A lone tryptophan, set in a helix beside a valine and a leucine, marked the binding site on heme oxygenase from Gluconobacter wancherniae.

Target sequence: MNATSEQPEITDPLNMLRQISRRAHEAVDAAYSAYDLAVSQQYCAFLEAHACALFAAEAFLHMCPVIADWRPRASLLREDLKELEIAEPAALSLVLQPSTPEAWGVLYVLEGSRLGGRVLSARVPPGHPKAYLSAGHAKGEWVEFLAQLRSRLSVQSLDEQQRTISAVQATFGLFEQAARISPV

Starting minibinder, 68 residues: MTQEELAELLKNDEFNEETFAKLGEELFDKEKKRRKEEEGTFDDDKDDETFKEFMAELYYKVYPRAQF

A model of the two together, with the target as the first chain:
């Protein structure tokens, strides 16, 4: 039989999530490429944009904890803003069902951003606070996070997978929206 | 495997988060051991900072345009 209707092989669920994230991630990268972090005013605007999104995303995660010892970054960002004498901006809205599939989607985006954040920290002017961007993974944390995420994705129903995917898209969209409300 | 070889592998295939995480950390452990045994130059008090910088360097080689 020359059938092209073979049942789809269950593929790596982490690769599935990464693939559906690609366009949204690229849009966020494009939106934040406008900030030259070596210029103090633009670094401040960058932090304000991140605060608008991060505070909403972390508030959601605090309502739906899924990892007992998860390390949030909002307090680090607040410390950086305070040291720079920037008023804390109002958080944007993240409208998602407060349940476990959505929480994993939000958490995936936030944890993935630690890698990019650490790369960006090298661009910040000397003497500026960078606790938020410097909050990369400790050794073993990223491996363990991905193992927990894989375990969760492997047992989700199709409906739960769609809700995780939707939450990933919404969280990237939140950060993209935040970049538009800060001056460059 | 070197940082450059791993980065090249990841560029030639779709990004694989688990491969980056696992092999990058293995590569760091090998480099840490090399510095301790061959150079005597690894500062244990800065292990965490050195690890984070190592992984960021590797990430940048794979994604030099990353902004998020």

Every structure and binding verdict here came from computation, not experiment. Each mutant was made from the best design up to that point, called the parent, and compared with it.

## Mutant 1: E17V+F68T

Binder E17 hydrogen-bonded to target Y108 and lay against W142, while the terminal F68 sat in a target pocket including V28, H50, F172 and F175. The model suggested that E17V+F68T left affinity far lower. No reliable pose emerged, so the smaller side chains may have removed anchors, though neither replacement could be blamed alone.

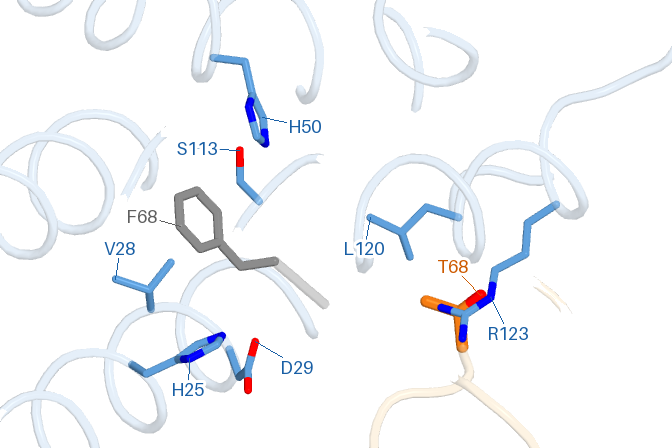
F68T laid onto the parent's pose near target H25, V28 and H50, with the old side chain gray, the new one orange and target residues blue. Here and below, any dashes link polar atoms that lie close in one sampled model; the description keeps to bonds found in a majority of the models.

## Mutant 2: F28L

F28, on binder helix 2, rested against target K139. With F28L, the binder was predicted to bind much less strongly. It could not be placed with confidence; perhaps a ring supported the lysine's long side chain better than leucine did.

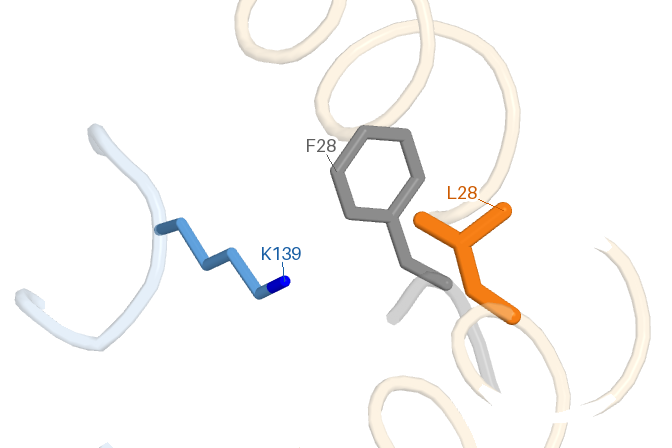
F28L beside target K139.

## Mutant 3: E14T+F51W

Binder E14 formed a salt bridge with target R18 and a hydrogen bond with Q19; F51 touched target A138 and K139. For E14T+F51W, predicted binding went sharply downward. T14 only grazed R18, and W51 added a hydrogen bond to the target's H137 backbone. Binder F68 also lost target H25, and these losses may have outweighed the new bond.

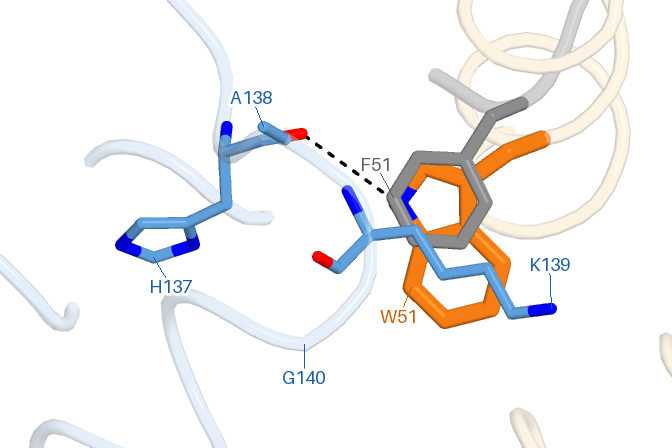
F51W with target H137, A138, K139 and G140.

## Mutant 4: E25W+D29W

Binder E25 hydrogen-bonded to the target's G140 backbone, and binder D29 paired with target K139. Our calculations indicated that E25W+D29W strongly disfavored complex formation. No dependable pose remained, plausibly because two bulky rings displaced acids suited to this loop.

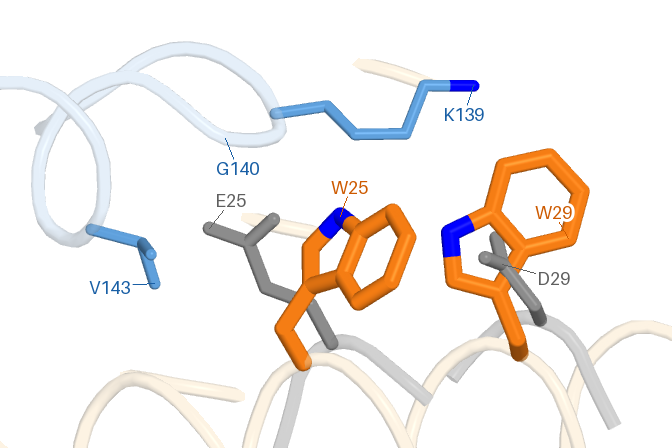
E25W+D29W near target K139, G140 and V143.

## Mutant 5: F28Y+E53D

Binder F28 lay on target K139, while E53, on helix 3, scarcely reached target R118. Predicted binding with F28Y+E53D improved, and this mutant became the parent. Y28 kept its contact, D53 formed a salt bridge with R118, and binder E49 gained a backbone hydrogen bond there. The shorter acid may have met the arginine better, but neither replacement was tested alone.

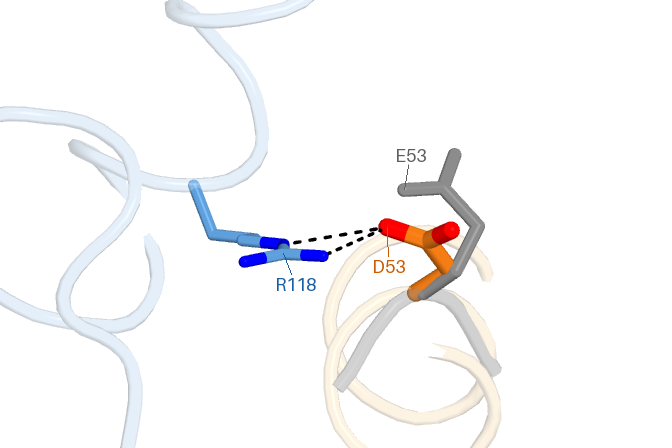
E53D beside target R118.

## Mutant 6: A21M

A21, on binder helix 2, sat against target W142 and V143. The model put affinity with A21M far below the parent's. M21 retained only W142, while binder E17 and E18 lost packing against target Y108 and L14, respectively. Methionine was probably too large to let the helix settle.

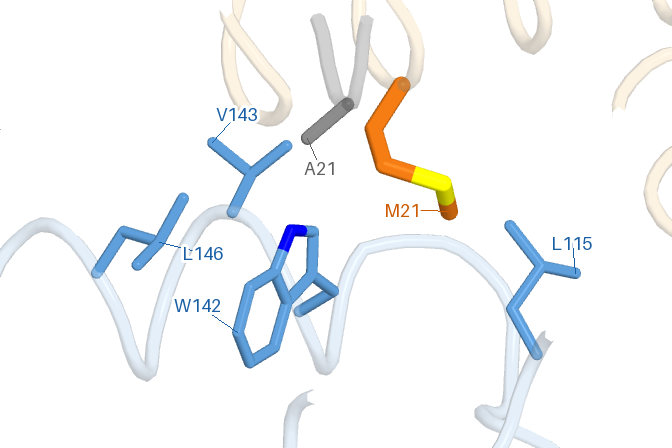
A21M among target L115, W142, V143 and L146.

## Mutant 7: E17D+E25I

Binder E17 hydrogen-bonded to target Y108, and E25 to the target's G140 backbone. Given E17D+E25I, the binder was expected to bind about as strongly, and the parent stayed. D17 preserved the Y108 bond, while I25 exchanged its loop contacts for target V143. New binder contacts with target R18 and R22 may have offset that loss.

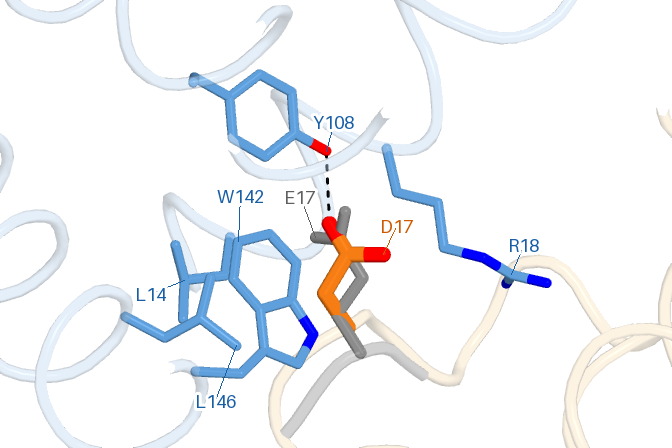
E17D with target R18, Y108, W142 and L146.

## Mutant 8: E14Y+F15Y

In the parent's loop, E14 paired with target R18 and R22, and F15 made a backbone hydrogen bond to R18. For E14Y+F15Y, predicted binding showed no clear direction, so neither was kept. Y14 contacted target R18, R22, H25 and E26, and Y15 hydrogen-bonded to target D29. These contacts apparently just compensated for the salt bridges.

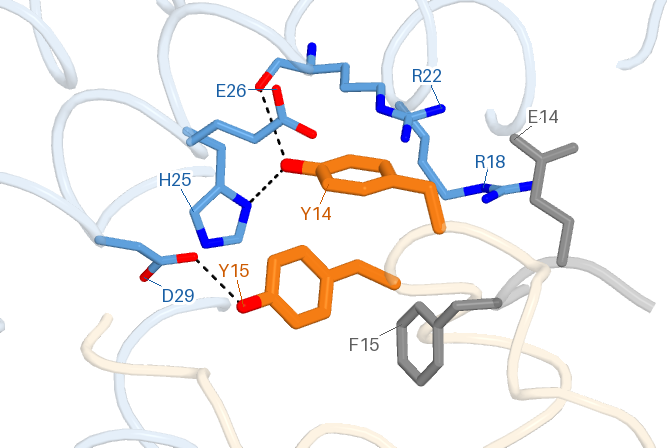
E14Y+F15Y near target R18, R22, H25 and D29, with the parent laid onto the new pose.

## Mutant 9: K52I+Y60L

On binder helix 3, K52 lay along target R118, G136 and H137, and Y60 touched target V119. Calculations indicated that K52I+Y60L heavily disfavored the complex. Both new residues kept those neighbors, but binder E49 lost its bonds to R118, and Q67 lost target Y32. The branched side chains may have shifted the helix.

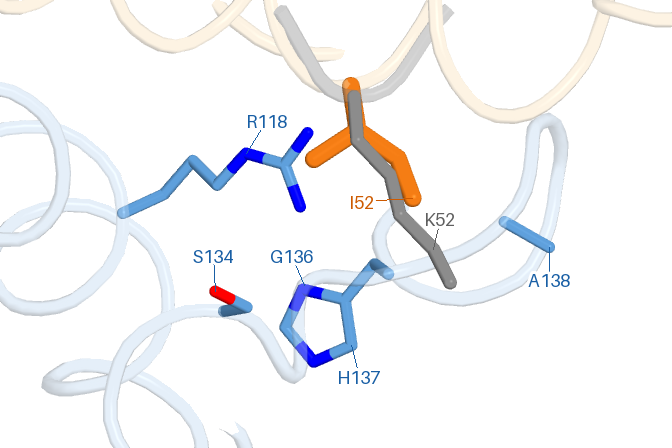
K52I near target R118, G136 and H137.

## Mutant 10: E18L

Binder E18 touched target L14 and L146 and paired with R150, but lay near the like charge of target D12. Modelled binding with E18L improved, making this the new parent. L18 settled against target V143, L146 and A147. Covering that nonpolar patch and removing the repulsion probably outweighed the lost salt bridge.

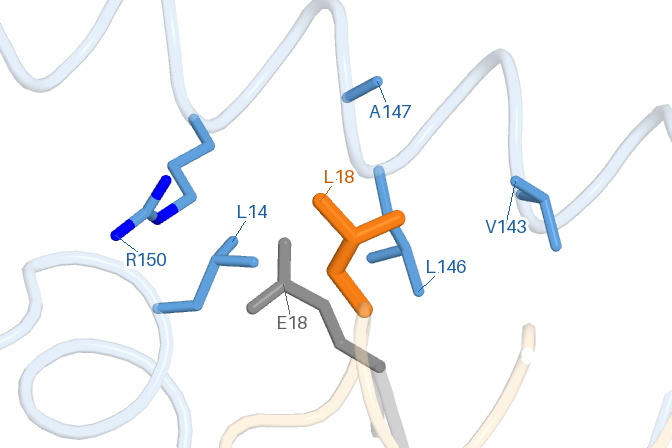
E18L among target L14, V143, L146, A147 and R150.

## Mutant 11: N16D+F51M

Binder N16 hydrogen-bonded to target D12, and F51 rested on target A138 and K139. The model suggested that N16D+F51M left affinity about where it was, and the parent remained. D16 gained a salt bridge with target R150 but faced the negative D12, effects that may have cancelled. M51 retained only K139.

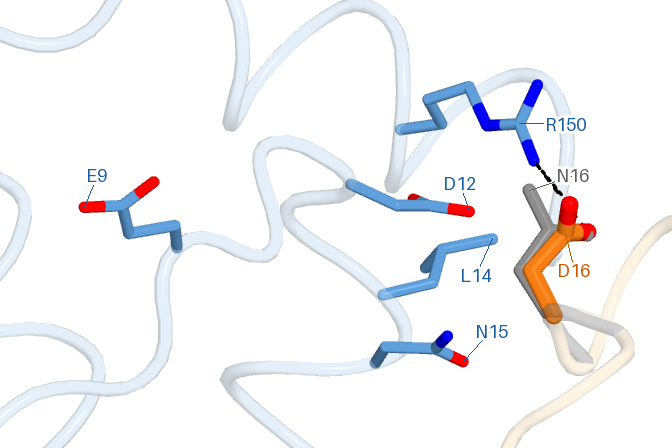
N16D near target D12, L14 and R150.

## Mutant 12: E49L+Y60R

Binder E49 held target R118 through a salt bridge and a backbone hydrogen bond, while Y60 touched target V119. Carrying E49L+Y60R, the binder was predicted to bind far more weakly. L49 hardly reached R118, though R60 still met V119. Removing an acid and adding a positive charge likely suited this arginine-bearing helix poorly.

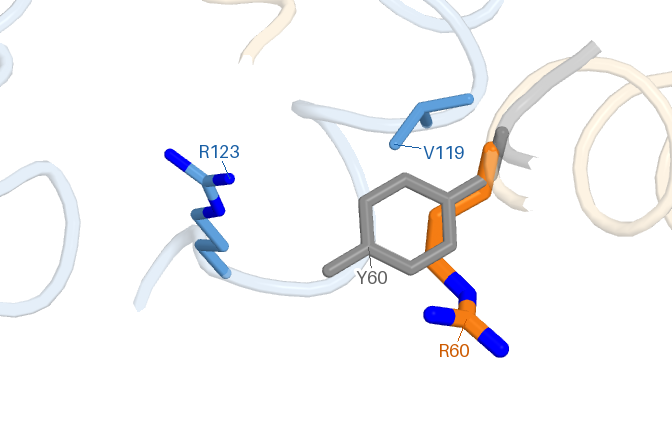
Y60R with target V119 and R123.

## Mutant 13: L18I+F68I

Binder L18 covered target V143, L146 and A147, and F68 occupied the target pocket. With L18I+F68I, the computed direction of binding was downward. I18 traded V143 for target L14 and R150, while I68 lost target H50, V109 and F172. An underfilled pocket was a plausible cause, although I18 may have contributed.

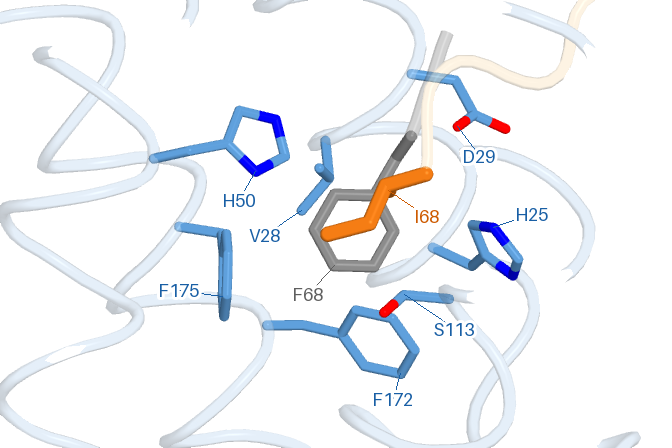
F68I among target V28, H50, F172 and F175.

## Mutant 14: E14P

In this parent, loop residue E14 had no lasting target contact. Our calculations indicated that E14P disfavored complex formation. P14 made a backbone hydrogen bond to target R18, but binder L10 lost that arginine and N16 lost packing against target D12. Proline may have constrained the loop unfavorably.

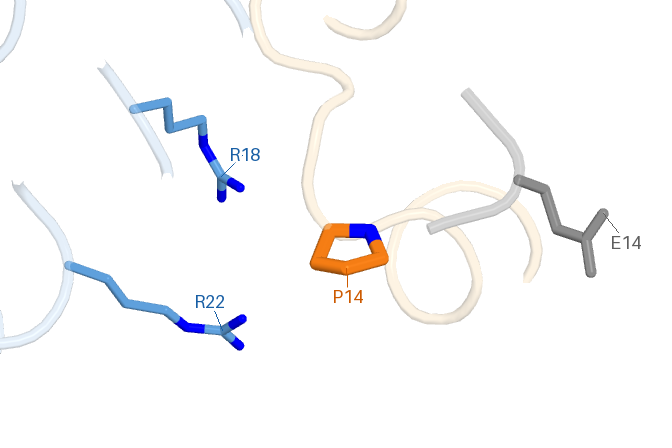
E14P near target R18 and R22, with the parent laid onto the new pose.

## Mutant 15: E49W+Y59V

Binder E49 paired with target R118, and Y59 lay over target L115 and G116. Predicted binding with E49W+Y59V worsened greatly. No trustworthy pose was found, so the lost charge pair and the lost ring were both only possible explanations.

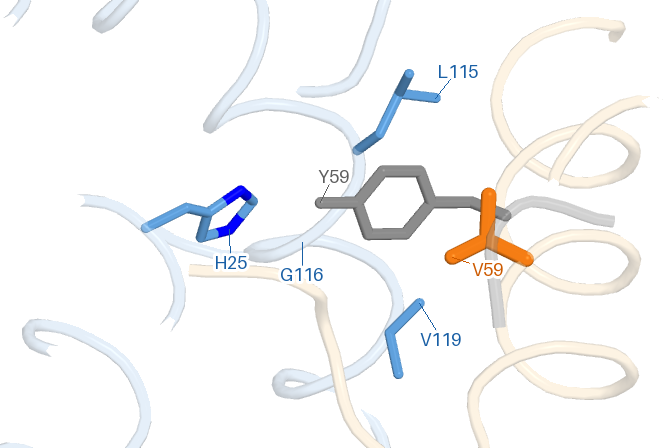
Y59V laid onto the parent's pose near target H25, L115, G116 and V119.

## Mutant 16: E37K

E37, on binder helix 2, made no persistent contact with the target. The model suggested that E37K left affinity essentially unchanged, and it was not kept. K37 also lacked a steady partner, which probably explained why the charge reversal mattered so little.

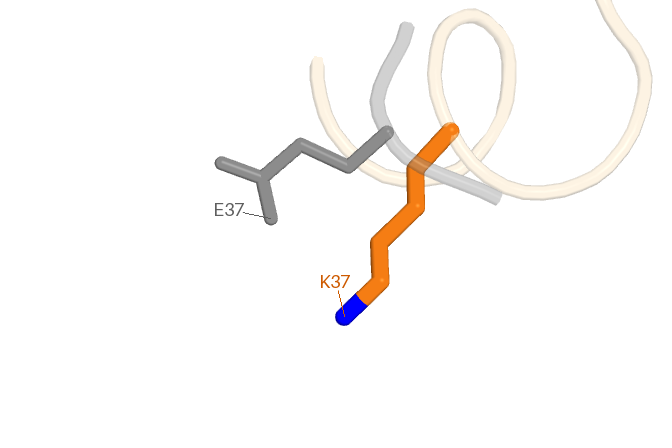
E37K, with no target residue near enough to draw.

## The best design and the target's preferences

The best design was mutant 10, carrying E18L+F28Y+E53D. Its predicted binding ranked far above that of the start, and its interface was modelled with confidence.

Final sequence: MTQEELAELLKNDEFNELTFAKLGEELYDKEKKRRKEEEGTFDDDKDDETFKDFMAELYYKVYPRAQF

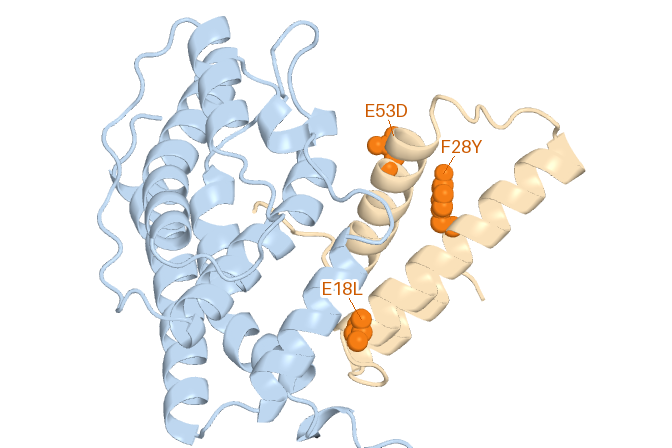
The final complex, with the target pale blue, the binder pale orange and the E18L+F28Y+E53D side chains as orange spheres.

On binder helix 2, the predictions favored leucine at 18 against target V143, L146 and A147, a small residue at 21, and an aromatic ring at 28. An acid at 17, of either length, reached target Y108. Binder E25 and D29 engaged the target's K139 loop, although isoleucine at 25 was tolerated in one pair.

Elsewhere the evidence came mostly from paired replacements. The predictions favored acids at binder 49 and 53 around target R118, retention of K52, tyrosines at 59 and 60 along the target helix bearing L115 and V119, and phenylalanine at 68 to fill the pocket. They weighed against extra bulk at 21, tryptophans facing the K139 loop, proline at 14, and loss of the acid at 49.